# Nanobody variants against a Macrostomum lignano WD-repeat protein

The target was the WD_REPEATS_REGION domain-containing protein of Macrostomum lignano, possibly a single domain of it.

Target sequence: IQENNSEFLIAARQLRSAAFSPDGNLLALGAEDGSVFVFSVEENGLMYRRYREGAVKGHSAPVLCLDWATDCAVLRTQSADLVTKLWSVSSLAQVSQEDASDIRFATETCYLSFNHVAAWQPYVGTDRGLVCAARSNTADKLCVGDDNGHLTLYRFPPHPELAQGISAPAHVRALHSVAFTFDDSAVISSGRGGPLIMQWSLIDSGFK

Starting nanobody (numbered sequentially along the chain): EVQLVESGGGLVQAGGSLRLSCVASGITSSVLFAAWYRQPPGNERDWVATIVPRGTFYADSVKGRFTVSRDNAKNTLYLQMNSLEPEDTATYYCWDLRNQIWGQGTLVTVSS

Backbone model:
């Protein structure tokens, strides 16, 4: 019995994360074993082919989140080993943080990164933690969701010493996902254990 | 000023156990985002285990044998290593994300 090559790769590795490039031409996948796969998106999403080598030996731990640069030239990956790496899409080779300091990312989902450490401060000494994150399109706000159903809004990047978040109870159970609307006027959230999707308008004092 | 100091390494026979400690000195309350790495002689530094507020992660090569834990009151990270094998021989380092610092390492040698 033979499996096709694409199905075999997916079946052999548990996937943890996925993200389309901002232009829609590429799809990145992060796996439990630390591999990063990149596919070309063709026929308006009807066909997927391996991009170049098709995979990158990215991390030694599960790849938890992926962010694309706005120009689609760089992919940021973060894994459970607490390492964030940058990859040139044209070569699929690692790029240093110094060489890429001017890169603007379309999303900010890598919540175990240095830039998010201040958002974790309320959970020090507890058994609670963040499960999702999103950054506003204007890049001035960060919204995070925790495993107790709360949303917290911060200025982006949150300051390590002065980070003050505005929290709201959004769901009864853990958050599943969070995203800003296209105009940054609101945040959309979903919770685990139910089909409920909530929209939260942003005001100067937090959510409503 | 903030430093990580590993200890507990040494020589042990295969099948044995060791417990490594990583003590954060200085003023830090964020040892919550920490990982153990190891560097076998002549090789690259490999990830071993991670502890964050809500979970632990382990490399496949150590699952079931190693356990990471912490004592927040002592600002100490532990790595309990059981059923040690010669391939576990390495210098073990701890890494703290918030301060972005490594410890100096502690050598573990597992003899057959």
């Amino acid at each position: 019995i033979q499996e096709n090559n694409s199905e075999f790769l997916i079946a052999a590795r548990q996937l943890r994360s996925a993200a389309f490039s901002p232009d829609g031409n590429l799809l990145a996948l992060g796996a439990e074993d630390g591999s990063v796969f990149v596919f070309s998106v063709e026929e308006n999403g009807l066909m997927y082919r391996r991009y170049r080598e098709g995979a990158v030996k990215g991390h030694s731990a599960p790849v938890l989140c992926l962010d694309w640069a706005t120009d689609c030239a760089v992919l940021r990956t973060q894994s459970a080993d607490l390492v964030t790496k940058l990859w040139s899409v044209s070569s699929l080779a690692q790029v240093s943080q110094e060489d890429a300091s001017d890169i603007r990312f379309a999303t900010e989902t890598c919540y175990l990164s240095f830039n998010h450490v201040a958002a974790w401060q309320p959970y020090v000494g507890t058994d609670r933690g963040l499960v999702c994150a999103a950054r506003s399109n204007t890049a001035d706000k960060l919204c995070v969701g925790d495993d107790n159903g709360h949303l917290t809004l911060y200025r982006f990047p949150p300051h390590p010493e002065l980070a003050q978040g505005i929290s709201a109870p959004a769901h009864v159970r853990a958050l599943h996902s969070v995203a800003f609307t296209f105009d940054d006027s609101a945040v959309i959230s979903s919770g685990r254990g139910g089909p409920l999707i909530m929209q939260w308008s942003l005001i100067d004092s937090g959510f409503k | 000023e903030v430093q990580l100091v590993e200890s507990g390494g040494g020589l042990v026979q295969a099948g044995g156990s060791l417990r490594l400690s990583c003590v954060a000195s200085g003023i830090t309350s964020s040892v919550l985002f920490a990982a153990w790495y190891r560097q076998p002689p002549g090789n690259e530094r490999d990830w071993v285990a991670t502890i964050v507020p809500r979970g632990t992660f382990y490399a496949d090569s150590v699952k079931g044998r190693f356990t990471v834990s912490r004592d927040n009151a002592k600002n100490t990270l532990y790595l309990q290593m059981n059923s040690l094998e010669p391939e576990d021989t390495a210098t073990y380092y701890c890494w703290d994300l918030r301060n972005q610092i490594w410890g100096q390492g502690t050598l573990v040698t597992v003899s057959s």

All structures and effects of edits described here were computational predictions, not measurements.

## S29T and A35D

Together, S29T and A35D were predicted to weaken binding severely. In the starting design, the binder's CDR1 residues Ser29 and Ala35 only grazed the target, the former at Gln121 and Val124, the latter at Asp81 and Leu82. The variant could not be placed reliably. An aspartate beside the target's acidic Asp81 and nonpolar Leu82 may have been unfavorable, but neither edit was tested alone.

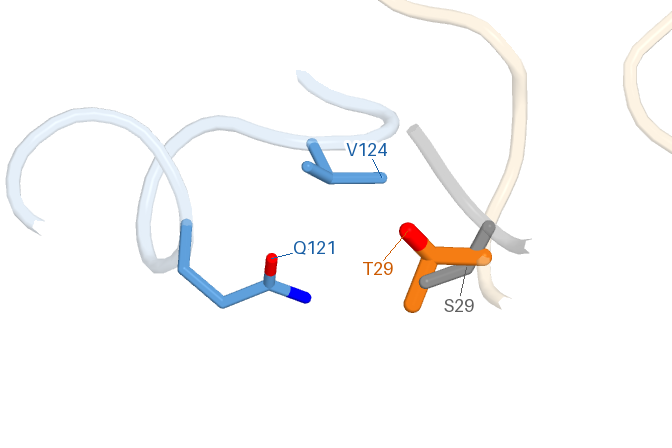
S29T overlaid on the earlier pose near target Gln121 and Val124, with the old side chain gray, the new one orange and target residues blue. Throughout, dashed lines are the polar contacts of just the one model drawn; only those that persist from model to model count as bonds in the text.

## R54T

R54T in CDR2 left predicted affinity essentially unchanged. The binder's Arg54 had brushed target Asp147, and threonine made similarly faint contact with Asp147 and Val131. The arginine apparently gained little from the nearby opposite charge. The starting design remained the current lead.

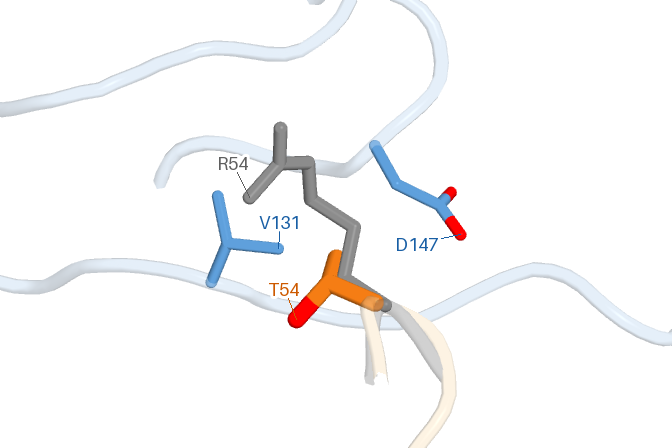
R54T near target Val131 and Asp147, with the old binder overlaid on the new pose.

## Q100V

With Q100V, predicted affinity fell sharply. The binder's Gln100, in CDR3, had no consistent contact with the target, yet the valine variant had no dependable pose. The contacts did not explain the loss, though an effect on the loop's shape was possible.

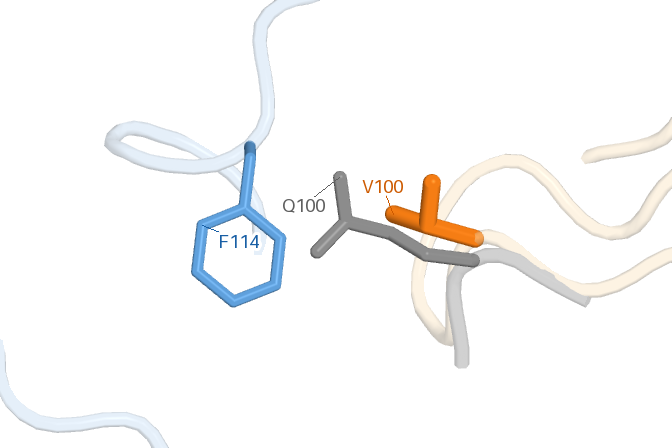
Q100V near target Phe114, with the variant overlaid on the earlier pose.

## R54S and R98L

The variant combining R54S and R98L ranked far worse. The binder's Arg54 had only skimmed target Asp147, while Arg98 in CDR3 had rested against Val117 in a target helix. No trustworthy pose emerged to show what replaced these contacts. Position 54 had already tolerated threonine, which cast some suspicion on Leu98 without establishing the cause.

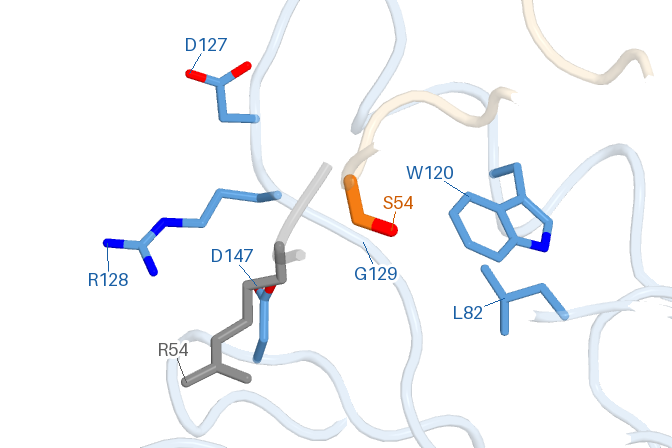
R54S with target Leu82, Trp120, Asp127, Arg128, Gly129 and Asp147.

## Q100F

Q100F was expected to hurt badly. Like valine, phenylalanine replaced the binder's polar Gln100 with a hydrophobic side chain and left the complex without a reliable pose. Since the glutamine had no stable target contact to lose, the reason remained unclear.

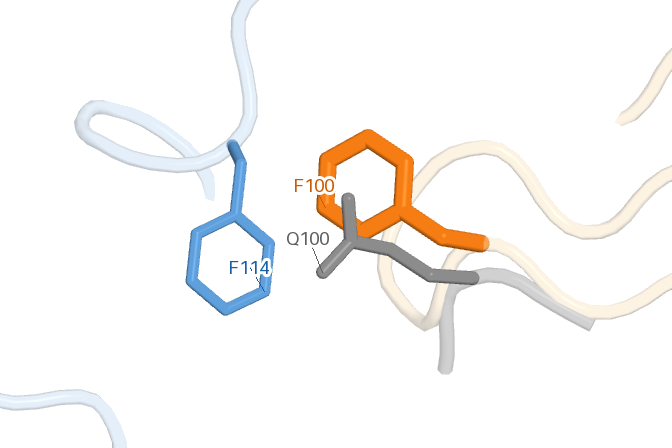
Q100F near target Phe114, with the variant overlaid on the earlier pose.

## S29Y

S29Y ranked about level with the current lead. Where the binder's Ser29 had grazed target Gln121 and Val124, tyrosine packed against Val124. The binder's Leu32 also gained contact with target Trp120, and its Phe33 with target Leu82 and Tyr111. There was room for a ring here, but the added packing brought no predicted benefit, and the edit was not kept.

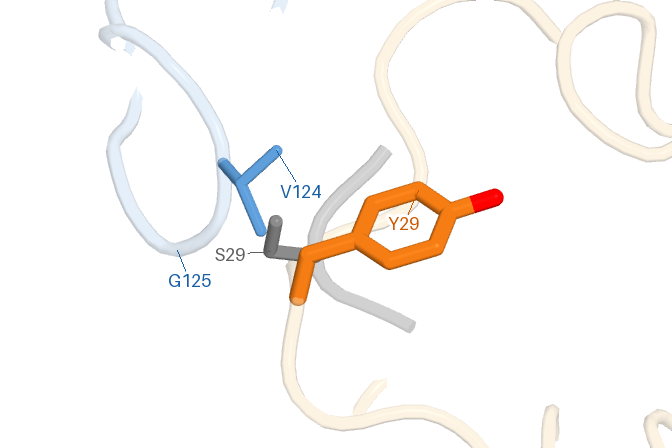
S29Y near target Val124 and Gly125, with the old binder overlaid on the new pose.

## F57V

Predicted affinity was much lower with F57V. The binder's Phe57, in CDR2, had lain against Ala80 in a target loop, and the valine variant could not be positioned with confidence. A short, branched side chain probably could not cover the surface that the ring had reached.

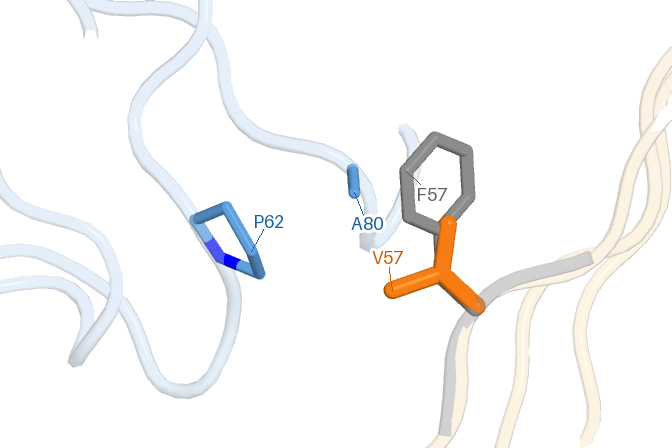
F57V near target Pro62 and Ala80, with the variant overlaid on the earlier pose.

## F57W

F57W was predicted to strengthen binding. The binder's Phe57 had packed on target Ala80 alone, whereas tryptophan kept that contact and extended to Pro62 and Leu64. Its broader ring likely covered more of this nonpolar patch, a reading consistent with the poor result for valine. This variant became the current lead.

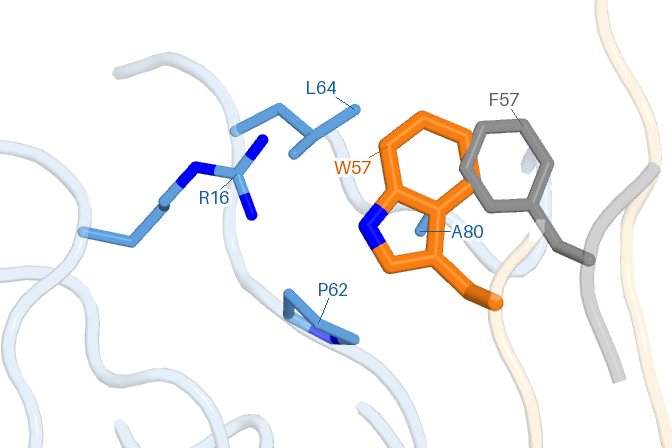
F57W with target Arg16, Pro62, Leu64 and Ala80.

## Q100R

Added to the F57W lead, Q100R ranked far worse. In this background the binder's Gln100 packed against target Phe114, while the arginine variant had no credible pose. Losing that contact could not be a general explanation, because valine and phenylalanine had been just as damaging when it was absent. The position seemed to favor glutamine for reasons the contacts did not reveal.

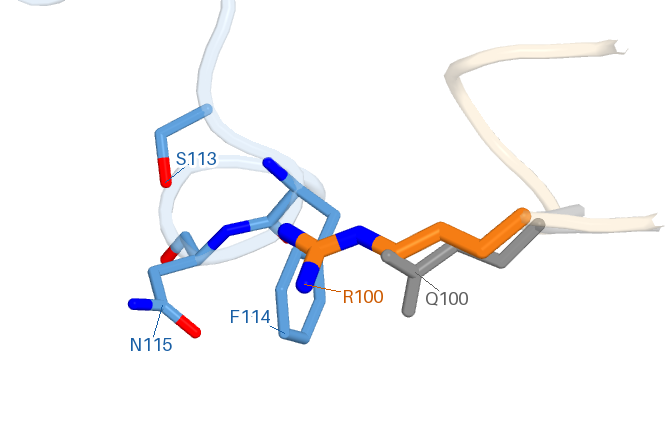
Q100R near target Ser113, Phe114 and Asn115, with the variant overlaid on the earlier pose.

## R98Y

R98Y was expected neither to help nor to hurt. In the current lead, the binder's Arg98 lay against target Val124. Tyrosine instead packed on Val117 and formed a hydrogen bond with Gln121. The exchange appeared to be an even one, suggesting that a positive charge was not needed here. The edit was not carried forward.

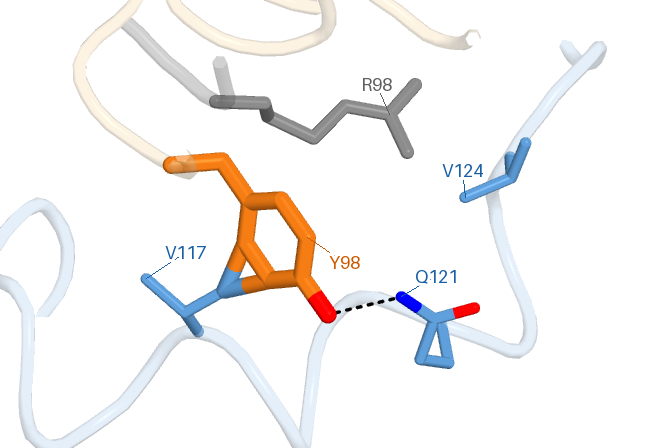
R98Y with target Val117, Gln121 and Val124.

## R54T in the F57W background

Predicted affinity increased when R54T was added to the current lead. Here the binder's Arg54 packed on target Asp147 but also lay close to the like charge of target Arg192. Threonine kept the Asp147 contact and settled against Gly129. Relief of repulsion may explain why the edit helped now but not in the starting design, where that close approach had not been seen. The variant with F57W and R54T became the current lead.

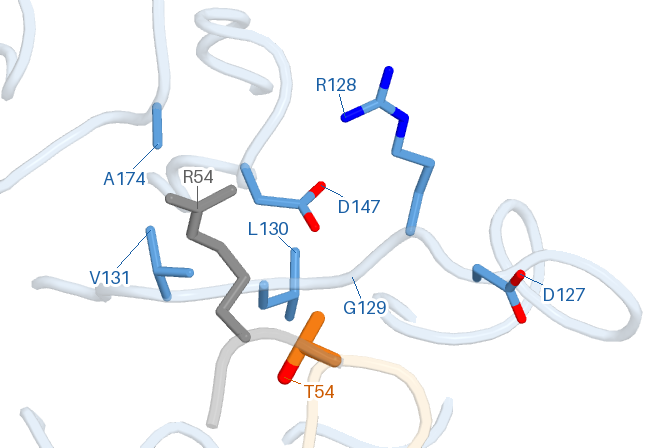
R54T with the target loop from Asp127 to Val131, plus Asp147 and Ala174.

## V52I and R98T

The pair V52I and R98T ranked better than the current lead. In CDR2, the binder's Val52 had only brushed target Leu82, whereas the longer isoleucine packed against Leu112. Position 98 stayed peripheral, with arginine grazing target Phe114 and Gln121 and threonine grazing Phe114 and Val117. The binder's Leu32 also gained packing on target Trp120, and its Phe33 on target Leu82.

Better filling of the hydrophobic center was a plausible reason, but the gain could not be assigned to either edit alone. Both joined F57W and R54T in the current lead.

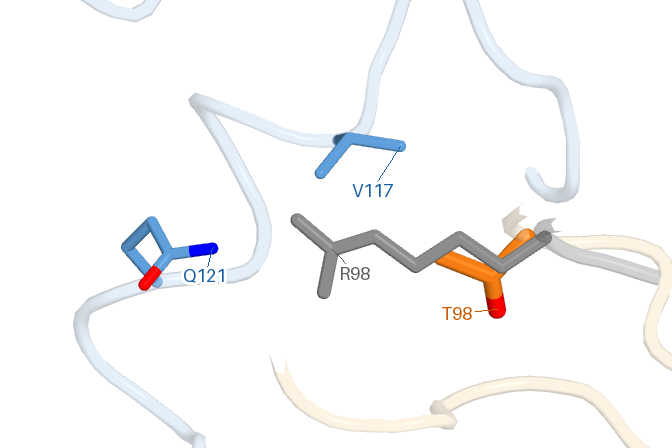
R98T with target Val117 and Gln121.

## P53V and T98L

Combining P53V with T98L lowered predicted affinity. The binder's Pro53, in CDR2, had packed against Trp120 in a target helix. Valine lay against target Arg128, Gly129 and Asp147 instead, while the binder's Thr54 left Arg128 and Gly129 for Val131. Binder position 98 traded faint contact with target Phe114 and Val117 for faint contact with Asn115, and the binder's Phe33 lost target Leu82.

Proline's rigid ring may have held CDR2 in a favorable shape, although Leu98 could also have contributed. Neither edit was kept.

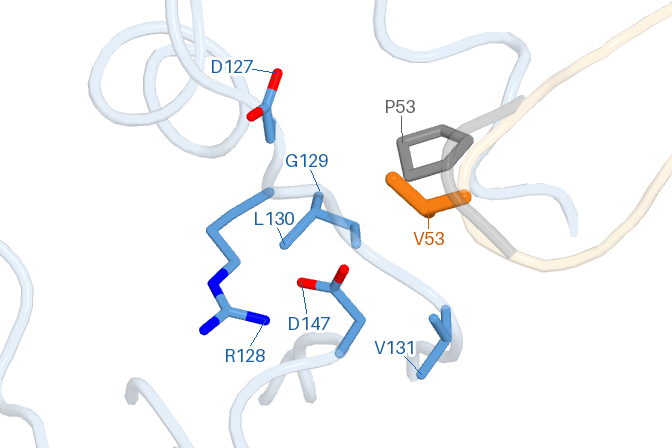
P53V near target Arg128, Gly129 and Asp147, with the old binder overlaid on the new pose.

## T54A

T54A made no appreciable difference to predicted affinity. The binder's Thr54 had packed on target Arg128 and Gly129, while alanine met Val131 in a shifted pose. The binder's Pro53 took over the Arg128 and Gly129 contacts, its Asn72 hydrogen-bonded to the backbone of target Thr126, and its Phe33 lost target Leu82.

The result suggested that being small and uncharged mattered more here than threonine's hydroxyl. The current lead kept Thr54.

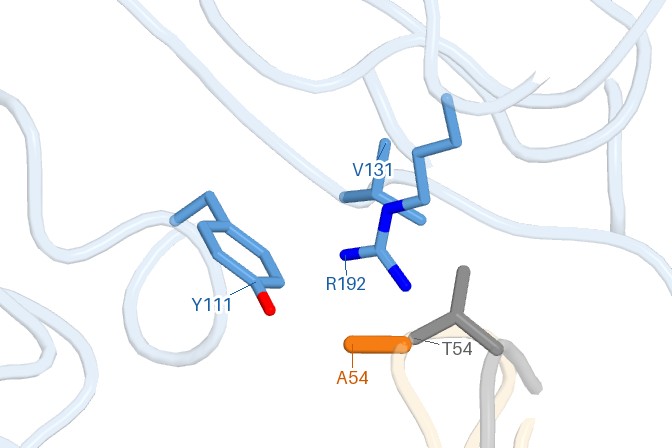
T54A near target Tyr111, Val131 and Arg192, with the old binder overlaid on the new pose.

## L32F

The L32F variant ranked much the same as the current lead. The binder's Leu32, in CDR1, had packed on target Trp120, but phenylalanine found no lasting contact and the neighboring Val31 met Trp120 instead. The binder's Thr54 gave up target Arg128 for packing and a backbone hydrogen bond at Leu130, and its Phe33 lost target Leu82. These changes apparently balanced out, and the edit was not kept.

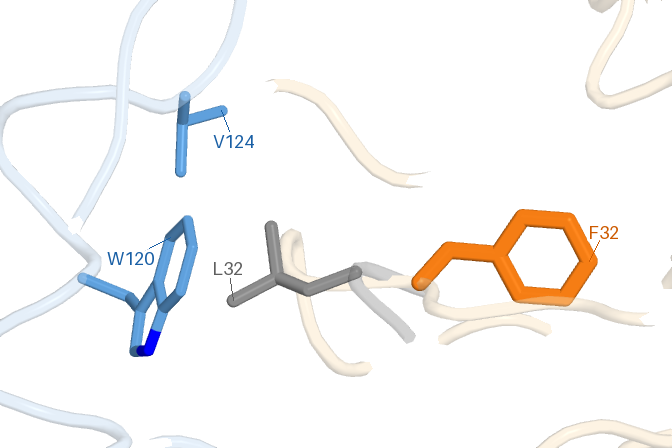
L32F with target Trp120 and Val124.

## L32T

Predicted affinity held steady with L32T. The smaller, polar threonine also lost the binder's Leu32 contact with target Trp120. The binder's Thr54 exchanged target Arg128 for Val131, and its Phe33 again lost target Leu82. Since such different replacements were both tolerated, the packing of Leu32 seemed dispensable. The current lead was unchanged.

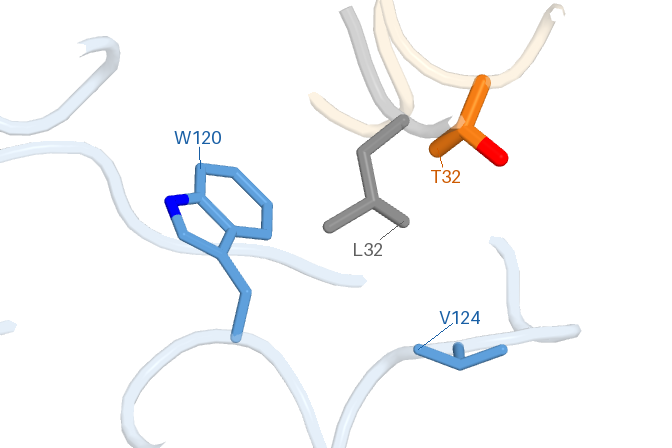
L32T with target Trp120 and Val124.

## S30H

S30H was predicted to leave binding about as strong as before. The binder's Ser30, in CDR1, had skimmed target Val124, and histidine packed against it more fully. As with tyrosine at position 29, adding a ring beside Val124 brought no benefit, perhaps because this loop residue lay at the rim of the interface. The edit was not carried forward.

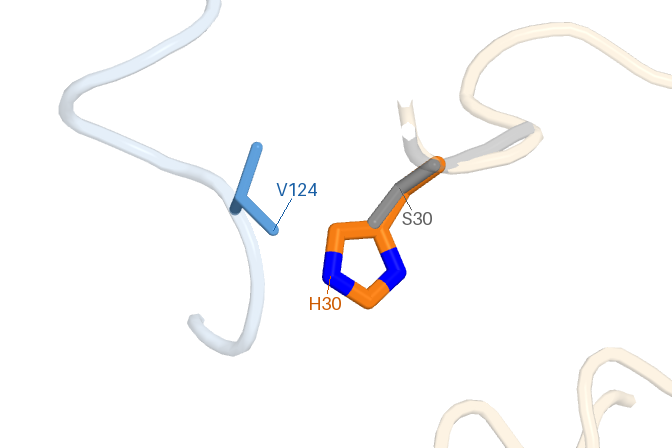
S30H with target Val124.

## P53I and T98L

P53I together with T98L ranked worse. Like valine, isoleucine gave up the binder's Pro53 contact with target Trp120 and packed on Arg128, Gly129 and Asp147. The binder's Thr54 left Arg128 and Gly129, packed on target Val131 and hydrogen-bonded to Tyr111. Binder Leu98 only brushed target Phe114 and Asn115, much as threonine had brushed Phe114 and Val117, and the binder's Phe33 lost target Leu82.

The repeated rearrangement fitted a structural role for proline, but both variants that replaced it also carried T98L, so the cause stayed unresolved. Neither edit was kept.

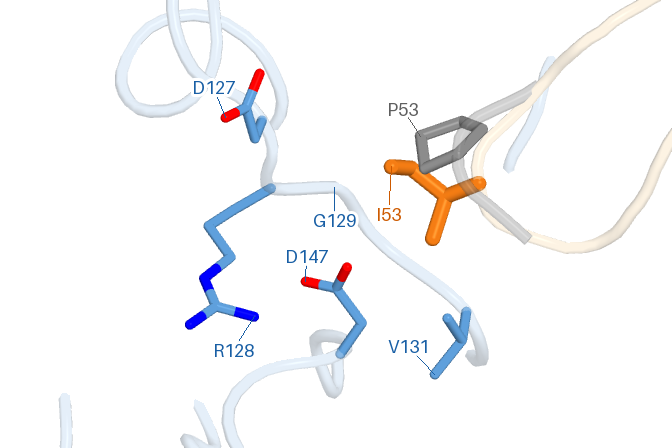
P53I near target Arg128, Gly129, Val131 and Asp147, with the old binder overlaid on the new pose.

## The final design and what the target favors

The best design carried V52I, R54T, F57W and R98T. It ranked far better than the starting nanobody, and its predicted interface was moderately confident.

Final sequence: EVQLVESGGGLVQAGGSLRLSCVASGITSSVLFAAWYRQPPGNERDWVATIIPTGTWYADSVKGRFTVSRDNAKNTLYLQMNSLEPEDTATYYCWDLTNQIWGQGTLVTVSS

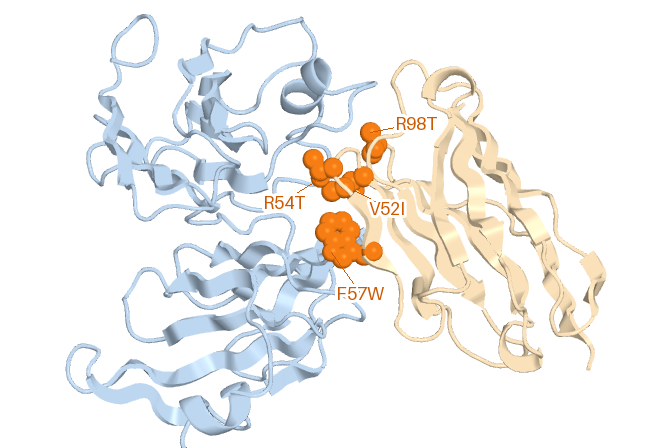
The final complex, with the target pale blue, the binder pale orange and side chains that differ from the start as orange spheres.

The predictions favored a largely hydrophobic interface centered on target Leu82, Leu112 and Trp120. The binder's Phe33 met all of these, with Ala35, Thr50, Trp95 and Leu97 around Leu82, Ile52 and Leu97 against Leu112, and Pro53 against Trp120. Binder Tyr37, Thr50 and Trp95 hydrogen-bonded to the target backbone at Asp81, Ala80 and Leu82, respectively, while framework Trp47 covered target Ser60, Ala61 and Asp81. Most of these binder residues were never varied, so their roles were inferred from the modelled pose.

The clearest preferences were for a large aromatic side chain at binder position 57, over target Pro62, Leu64 and Ala80, and for glutamine at position 100. With Trp57 present, a small, uncharged residue at position 54 was favored over arginine. Ile52 and Thr98 were supported only as a pair, and the substitutions tested singly at positions 29, 30 and 32 made little difference.

The predictions argued against valine at binder position 57 and against valine, phenylalanine or arginine at position 100. They also disfavored S29T with A35D, and Leu98 combined with Ser54, Val53 or Ile53, although the individual edits in those pairs were never separated.